A tyrosine sits at one end of this binding site on the DUF464-containing protein from Allobaculum stercoricanis. From there the site runs along a helix and onto a neighbouring strand.

The target sequence: MIRIKVQTKESEIDTIEISGHAMSGPYGQDLVCAGVSAIALSSLNAMDELYPNCCEMSASQNKILIKVVKNSRSVQDVLNFLCTQLDMMMRSYPDHIQLDKR

The starting design, a 92-residue minibinder: SDDEIKINSKEGLRQVARRHIKKTLRILRKAVEEKDEEAARILLGFINQLIDAAATKEEEKEFYEAYNKVAEAAAKGEDVDEAIKEFTDLLN

Predicted complex (target, then binder):
């Protein structure tokens, strides 16, 4: 199960955490995990080019964390776009992705 | 943890992107072994999407060349192991 946690402050995105372990077995869950990782990491690369120093970003073996440090309308638009892409993935793979926005 | 990578620099992002390409290449090998052409095509797309994050400017041509060898072998239904090993060696 891949878990996506979106935390907000005053209805604006503050933190996005993507975590989880590819289930053992066929490449089906691994395919979904690879897709989520490609979307997230490509978006981080683009965000770093367009809006440098606006987010703190880190990755460990099974977690990607994005934390807003310089908030702006532009940063929120990009982060909402990312969350929309992740939500579309969850709709396509509901047995593999759980998205929780608070 | 000790293996956490901060992505506050291009080098940090490159390390994470390379890690995920290597994982995705292992999944691609499974898809090719099972003759799942659609999954293989999708996985190749994910790998291609990450190359810009994984390669320095000097490495981009070499990374895309290694990627293309993997993609060609996969498209022909051929053994991808040698091409994957070559690309993996670049990622290390």
């Amino acid at each position: 199960m891949i878990r996506i946690k979106v935390q907000t402050k005053e209805s604006e995105i503050d933190t996005i955490e993507i975590s989880g372990h590819a289930m053992s077995g066929p490449y089906g869950q691994d395919l979904v995990c690879a897709g989520v990782s490609a979307i997230a990491l490509s978006s981080l690369n683009a965000m770093d080019e367009l809006y440098p120093n606006c987010c703190e970003m880190s990755a460990s073996q099974n977690k990607i964390l994005i934390k807003v440090v310089k908030n702006s309308r532009s940063v929120q638009d990009v982060l909402n776009f990312l969350c929309t892409q992740l939500d579309m993935m969850m709709r396509s793979y509901p047995d593999h992705i759980q998205l929780d926005k608070r | 943890s000790d293996d956490e990578i901060k992505i506050n620099s291009k080098e940090g992002l490159r390390q994470v992107a390379r890690r995920h390409i290597k994982k995705t290449l292992r999944i691609l090998r499974k898809a090719v072994e099972e003759k799942d052409e659609e999954a293989a095509r999708i996985l190749l797309g994910f790998i291609n999407q990450l190359i810009d994050a994984a390669a320095t400017k000097e490495e981009e041509k070499e990374f895309y060349e290694a990627y293309n060898k993997v993609a060609e072998a996969a498209a022909k239904g051929e053994d991808v192991d040698e091409a994957i090993k070559e690309f993996t060696d670049l990622l290390n």

All structures and binding effects here are computed, and none has been measured. Each candidate is made from the best design so far and compared with it, and replacements are always in the binder.

## Candidate 1: R19→Q

Problem: R19, in the binder's first helix, only grazes target S60 and Q61. Is R19→Q favourable or unfavourable for binding?

Solution: Neither; it is predicted to be neutral, and R19 stays. The glutamine makes no lasting contact, and the arginine probably contributes little.

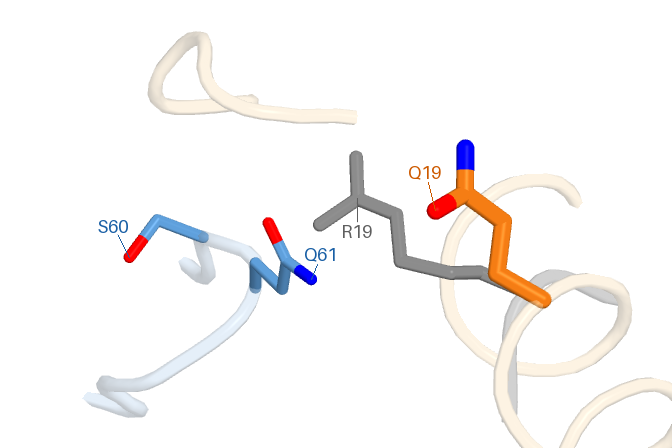
R19→Q near target S60 and Q61, with the old side chain gray, the new one orange and target residues blue. Only one of the repeated predictions is pictured each time, with dashes for its possible hydrogen bonds; the text follows the consensus of the predictions, so the two can differ.

## Candidate 2: E4→Q

Problem: E4, in the binder's opening loop, rests against target S58 and hydrogen-bonds to it. After E4→Q, how well does the binder bind?

Solution: About as well as before, by prediction, so E4 remains. Glutamine only brushes target S58, A59 and S60, suggesting that the hydrogen bond is dispensable.

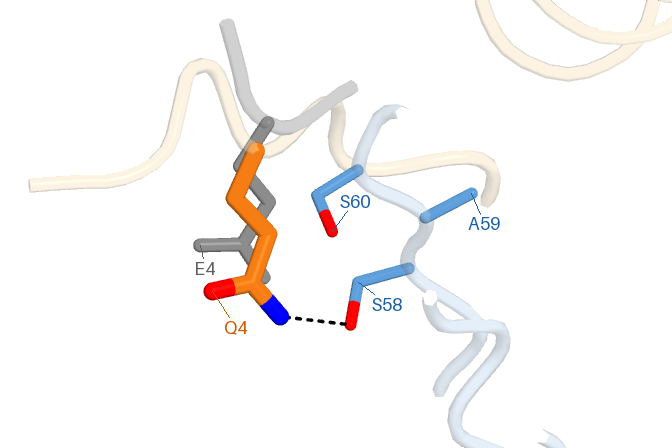
E4→Q beside target S58, A59 and S60.

## Candidate 3: F46→A

Problem: F46, in the binder's second helix, covers target A34, G35 and A38. Would F46→A be a gain or a loss?

Solution: Neither one, as modelled, and F46 is retained. Alanine hardly reaches target A34 and A38. The contacts don't explain why losing the ring costs so little.

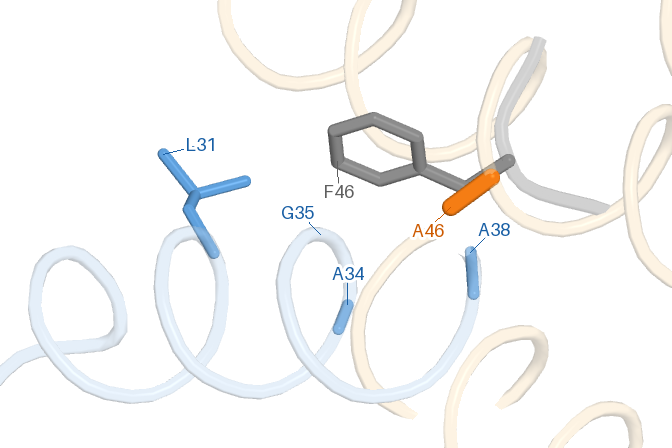
F46→A with target L31, A34, G35 and A38.

## Candidate 4: H20→V

Problem: H20, in the binder's first helix, lies against target S37 and L41. Does H20→V compromise binding?

Solution: It doesn't; predicted binding strengthens, and V20 is carried forward. Valine touches the same two residues, and binder I27 gains contact with target Y27. A compact, nonpolar side chain probably suits the target leucine better than a polar ring does.

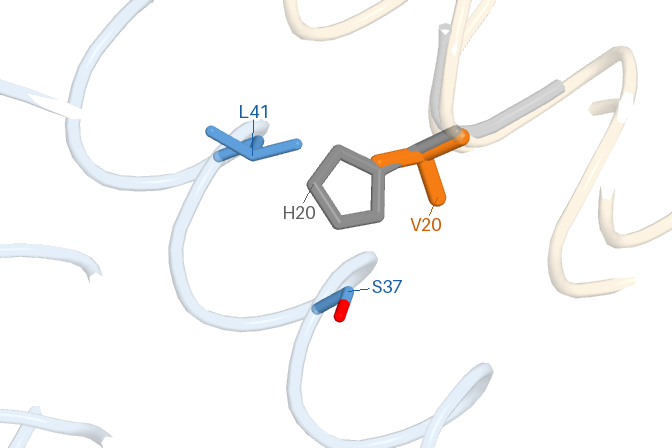
H20→V beside target S37 and L41.

## Candidate 5: E34→L

Problem: E34, late in the binder's first helix, leans on the target's tyrosine, Y27. After E34→L, does the binder bind more or less avidly?

Solution: More avidly, the prediction suggests, so L34 is kept. Leucine also meets target Y27, plausibly giving the ring a better hydrophobic partner. Elsewhere, binder N8 gains hydrogen bonds to the backbone of target C55 and M57, while the second helix loses some contact with target Y27 and L31.

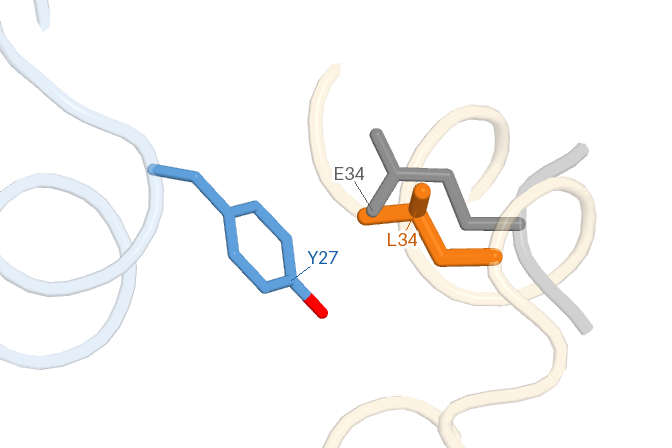
E34→L next to target Y27.

## Candidate 6: D3→E and I27→L

Problem: Binder loop residue D3 skims target A59 and S60, while I27, in the first helix, contacts target M23, Y27 and D30. Is a variant with D3→E and I27→L likely to gain or lose affinity?

Solution: It is expected to gain affinity, and both replacements go forward. E3 remains peripheral, while L27 meets target Y27, D30 and L31. Leucine may fit this patch better, but neither replacement is tested alone, so neither can take the credit.

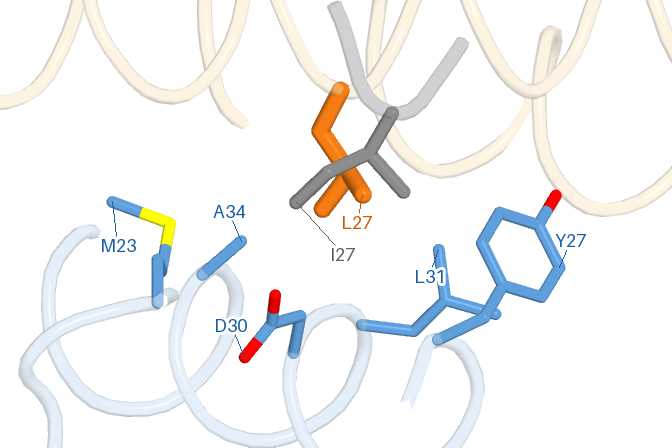
I27→L among target M23, Y27, D30, L31 and A34.

## Candidate 7: A53→E

Problem: A53, in the binder's second helix, sits against target N45. Is A53→E favourable or unfavourable?

Solution: Strongly unfavourable for predicted binding, so A53 stays. Glutamate keeps the contact and even adds a hydrogen bond to target N45. Fitting a larger, charged group here may cost more than that bond repays.

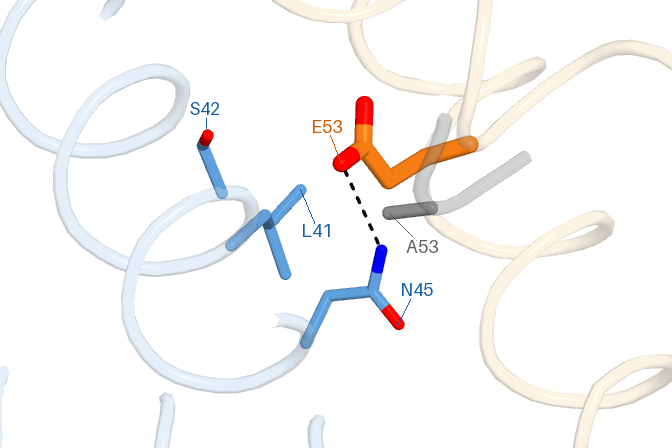
A53→E with target L41, S42 and N45.

## Candidate 8: E4→V

Problem: Binder E4 still touches and hydrogen-bonds to target S58. Would E4→V be a gain or a loss for binding?

Solution: Neither is predicted, and the design stays as it is. Valine gives up the bond and makes only glancing contact with target S58, A59 and S60, again implying that this side chain matters little.

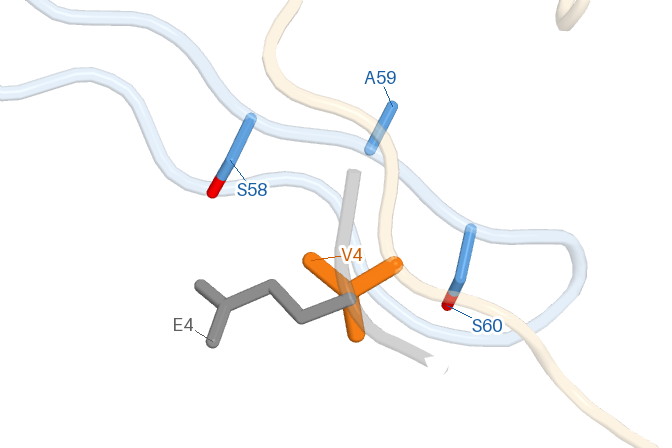
E4→V near target S58, A59 and S60.

## Candidate 9: L50→E

Problem: L50, in the binder's second helix, nestles against target A38 and L41. Does L50→E compromise binding?

Solution: Yes, modelled binding is severely compromised, and L50 remains. Glutamate reaches the same residues, but neither side chain can offset its charge. The likely penalty is stripping water from a carboxylate.

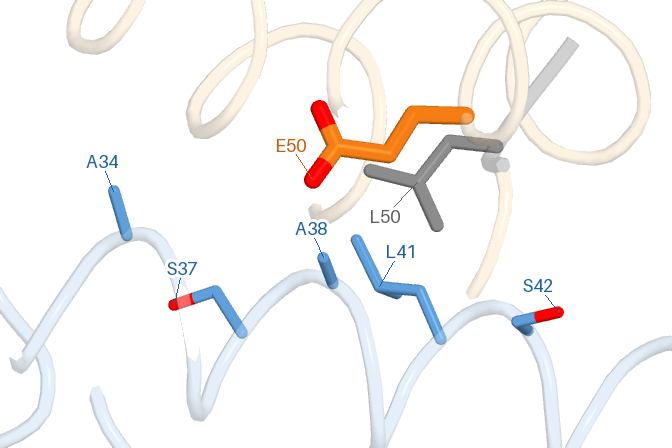
L50→E facing target A34, S37, A38, L41 and S42.

## Candidate 10: L50→Y

Problem: Binder L50 again starts against target A38 and L41. After L50→Y, does the binder bind more or less avidly?

Solution: Far less avidly, by prediction, so the replacement is dropped. Tyrosine contacts target S37, A38 and L41 and hydrogen-bonds to the backbone of target A34. Despite the added contacts, its rigid, polar-tipped ring probably fits poorly in leucine's place.

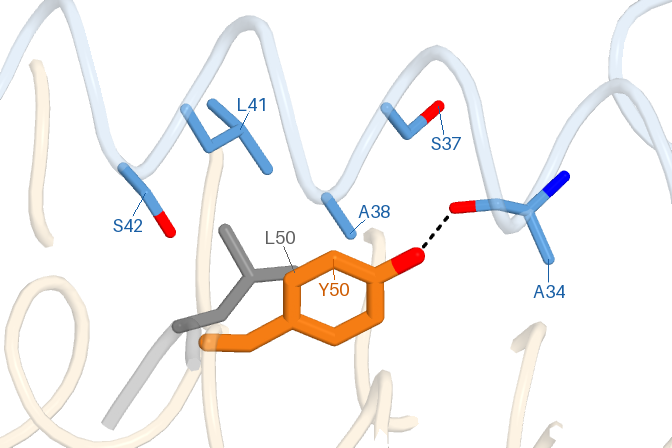
L50→Y with target A34, S37, A38, L41 and S42.

## Candidate 11: I7→L

Problem: Binder loop residue I7 touches target M57 and S58, and shares a backbone hydrogen bond with M57. Is the I7→L variant likely to gain or lose affinity?

Solution: It is predicted to gain affinity and becomes the best design so far. Leucine preserves those interactions and adds target A59. Binder N8 regains its bond to target C55, and binder L27 reaches target M23. Moving the side chain's branch point outward may help the loop settle along the strand.

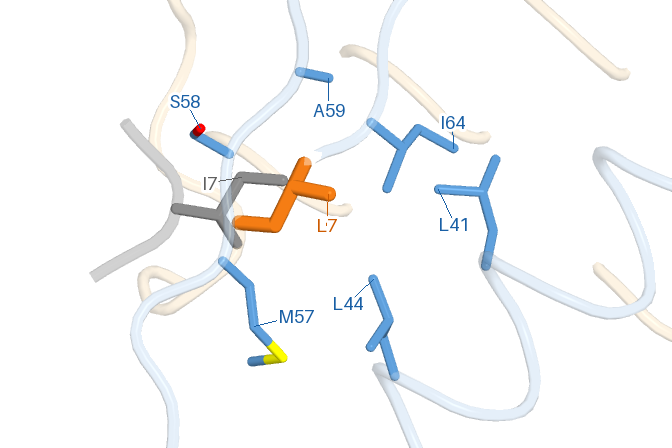
I7→L among target L41, L44, M57, S58, A59 and I64.

## Candidate 12: L34→Q

Problem: Binder L34 rests on target Y27. Is L34→Q favourable or unfavourable for binding?

Solution: Unfavourable, as computed, so L34 stays. Glutamine scarcely meets the ring. With leucine outperforming both glutamate and glutamine, this position appears to prefer a hydrophobic side chain.

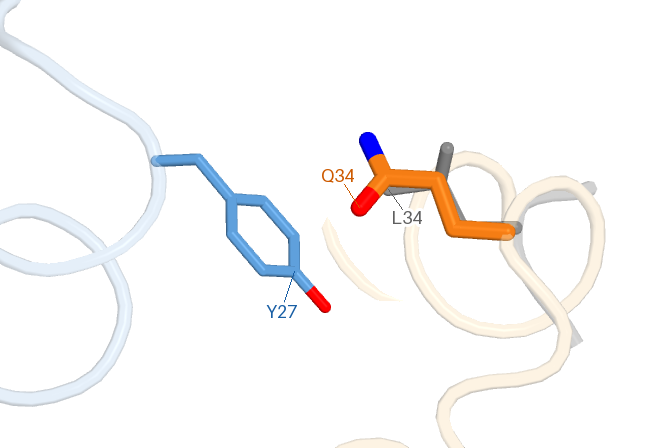
L34→Q beside target Y27.

## Candidate 13: F46→Y

Problem: Binder F46 lies across target A34, G35 and A38. After F46→Y, how well does the binder bind?

Solution: It is expected to bind about as well as before, and F46 remains. Tyrosine covers the same three residues. Together with the earlier alanine, this suggests a tolerant position.

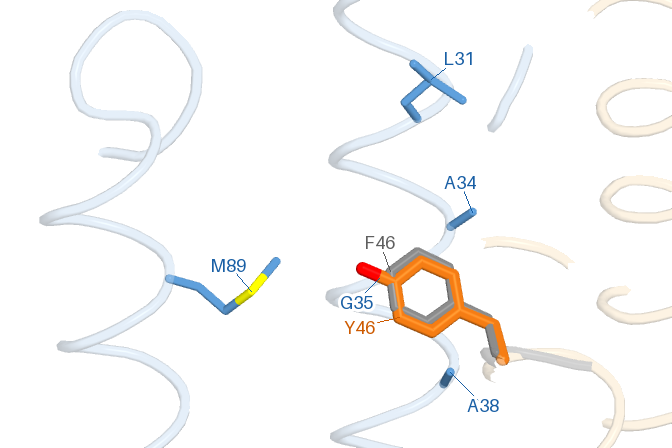
F46→Y with target L31, A34, G35, A38 and M89.

## Candidate 14: L50→H

Problem: Binder L50 still presses on target A38 and L41. Would L50→H be a gain or a loss?

Solution: A large predicted loss, so leucine stays. Histidine keeps both contacts, but binder V16 loses target L41 and binder V20 loses target S37. All three alternatives to leucine add polarity and change shape, and either could explain their results.

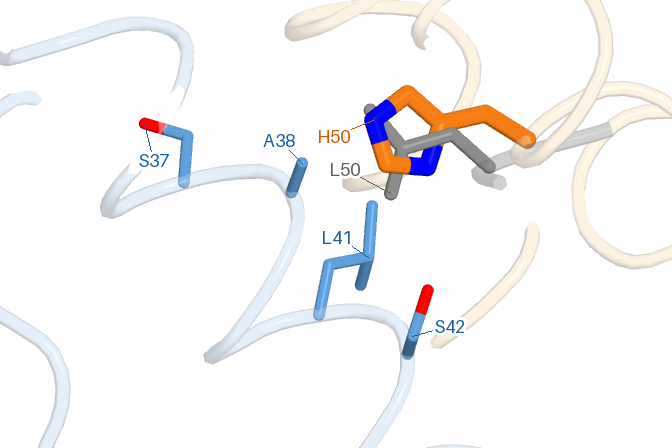
L50→H near target S37, A38, L41 and S42.

## Candidate 15: V16→P

Problem: V16, in the binder's first helix, bridges target L41 and A59. Does V16→P compromise binding?

Solution: Yes, predicted binding falls sharply, and V16 is retained. Proline touches target L41 but loses A59. Lacking the amide hydrogen that helices rely on, it probably also distorts the binder's backbone.

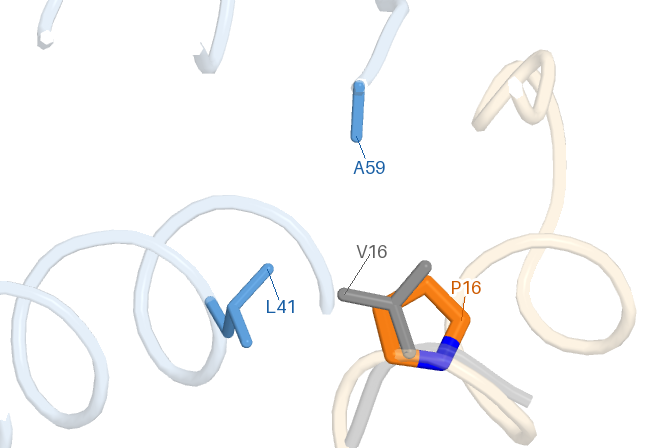
V16→P beside target L41 and A59.

## Candidate 16: E3→L and L43→G

Problem: Binder E3 lightly brushes target A59 and S60, while L43, in the second helix, contacts target L31. After E3→L and L43→G, does the binder bind more or less avidly?

Solution: Much less avidly, as modelled, and neither replacement is kept. L3 just grazes target S60, G43 hardly reaches target L31, and binder N8 loses its bonds to the strand. Glycine could weaken both the packing and the helix, but the two effects cannot be separated here.

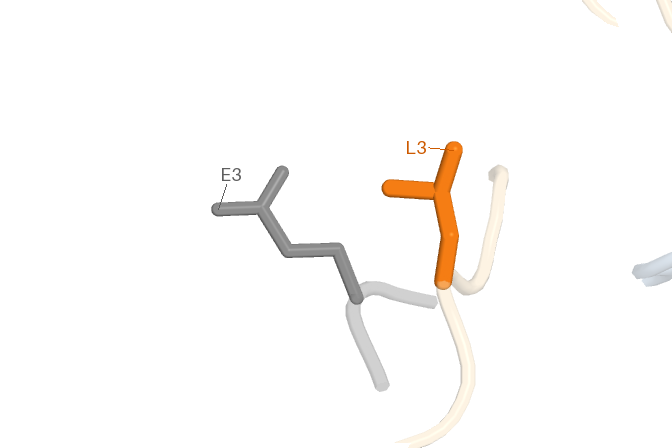
E3→L, with no target residue near enough to draw.

## Candidate 17: E4→P

Problem: Binder E4 has its contact and hydrogen bond with target S58. Is the E4→P variant likely to gain or lose affinity?

Solution: Likely neither; predicted affinity holds, and E4 stays. Proline only skims target S58 and A59. This loop position apparently accepts a constraint that helical position 16 does not.

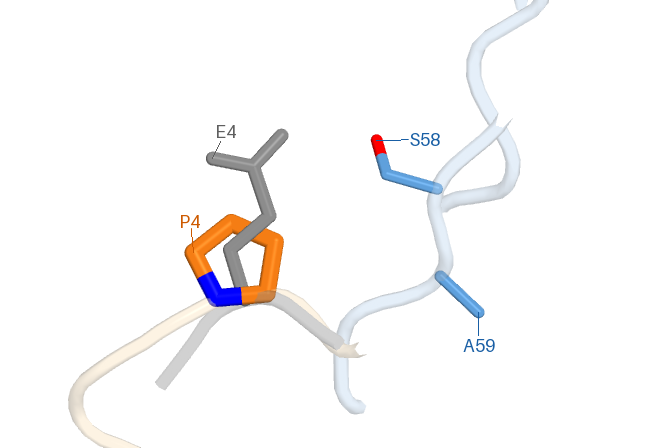
E4→P near target S58 and A59.

## The resulting design

The best design overall is candidate 11, which carries D3→E, I7→L, H20→V, I27→L and E34→L. It is predicted to bind far better than the starting design, and its interface is modelled with confidence.

Its sequence: SDEEIKLNSKEGLRQVARRVIKKTLRLLRKAVELKDEEAARILLGFINQLIDAAATKEEEKEFYEAYNKVAEAAAKGEDVDEAIKEFTDLLN

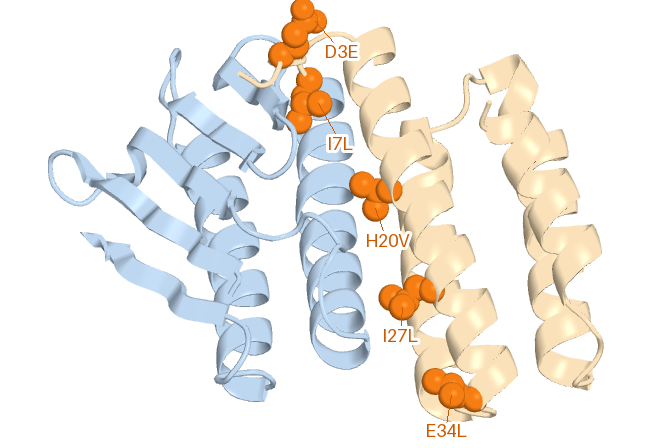
The final complex, with the target pale blue, the binder pale orange and side chains that differ from the start as orange spheres.

## What this target wants from a binder

Around target S37, A38 and L41, the predictions favour aliphatic side chains: leucine at binder position 50 and valine at 16 and 20. Beside target Y27, they favour leucine at binder position 34 over the polar alternatives tried. Binder L27 and L43 also line this end of the site, though neither is tested alone.

Along the target strand, the favoured design pairs the backbones of binder I5 and L7 with target A59 and M57, with leucine preferred to isoleucine at 7 and further hydrogen bonds from binder N8. Binder positions 4, 19 and 46 tolerate every replacement tried.

The predictions argue against charged residues or polar rings at binder position 50, glutamate in place of the small alanine at 53, proline at 16 and, less certainly, glycine at 43. At 50 and 53, an extra hydrogen bond appears to be a poor trade for a well-fitting nonpolar side chain.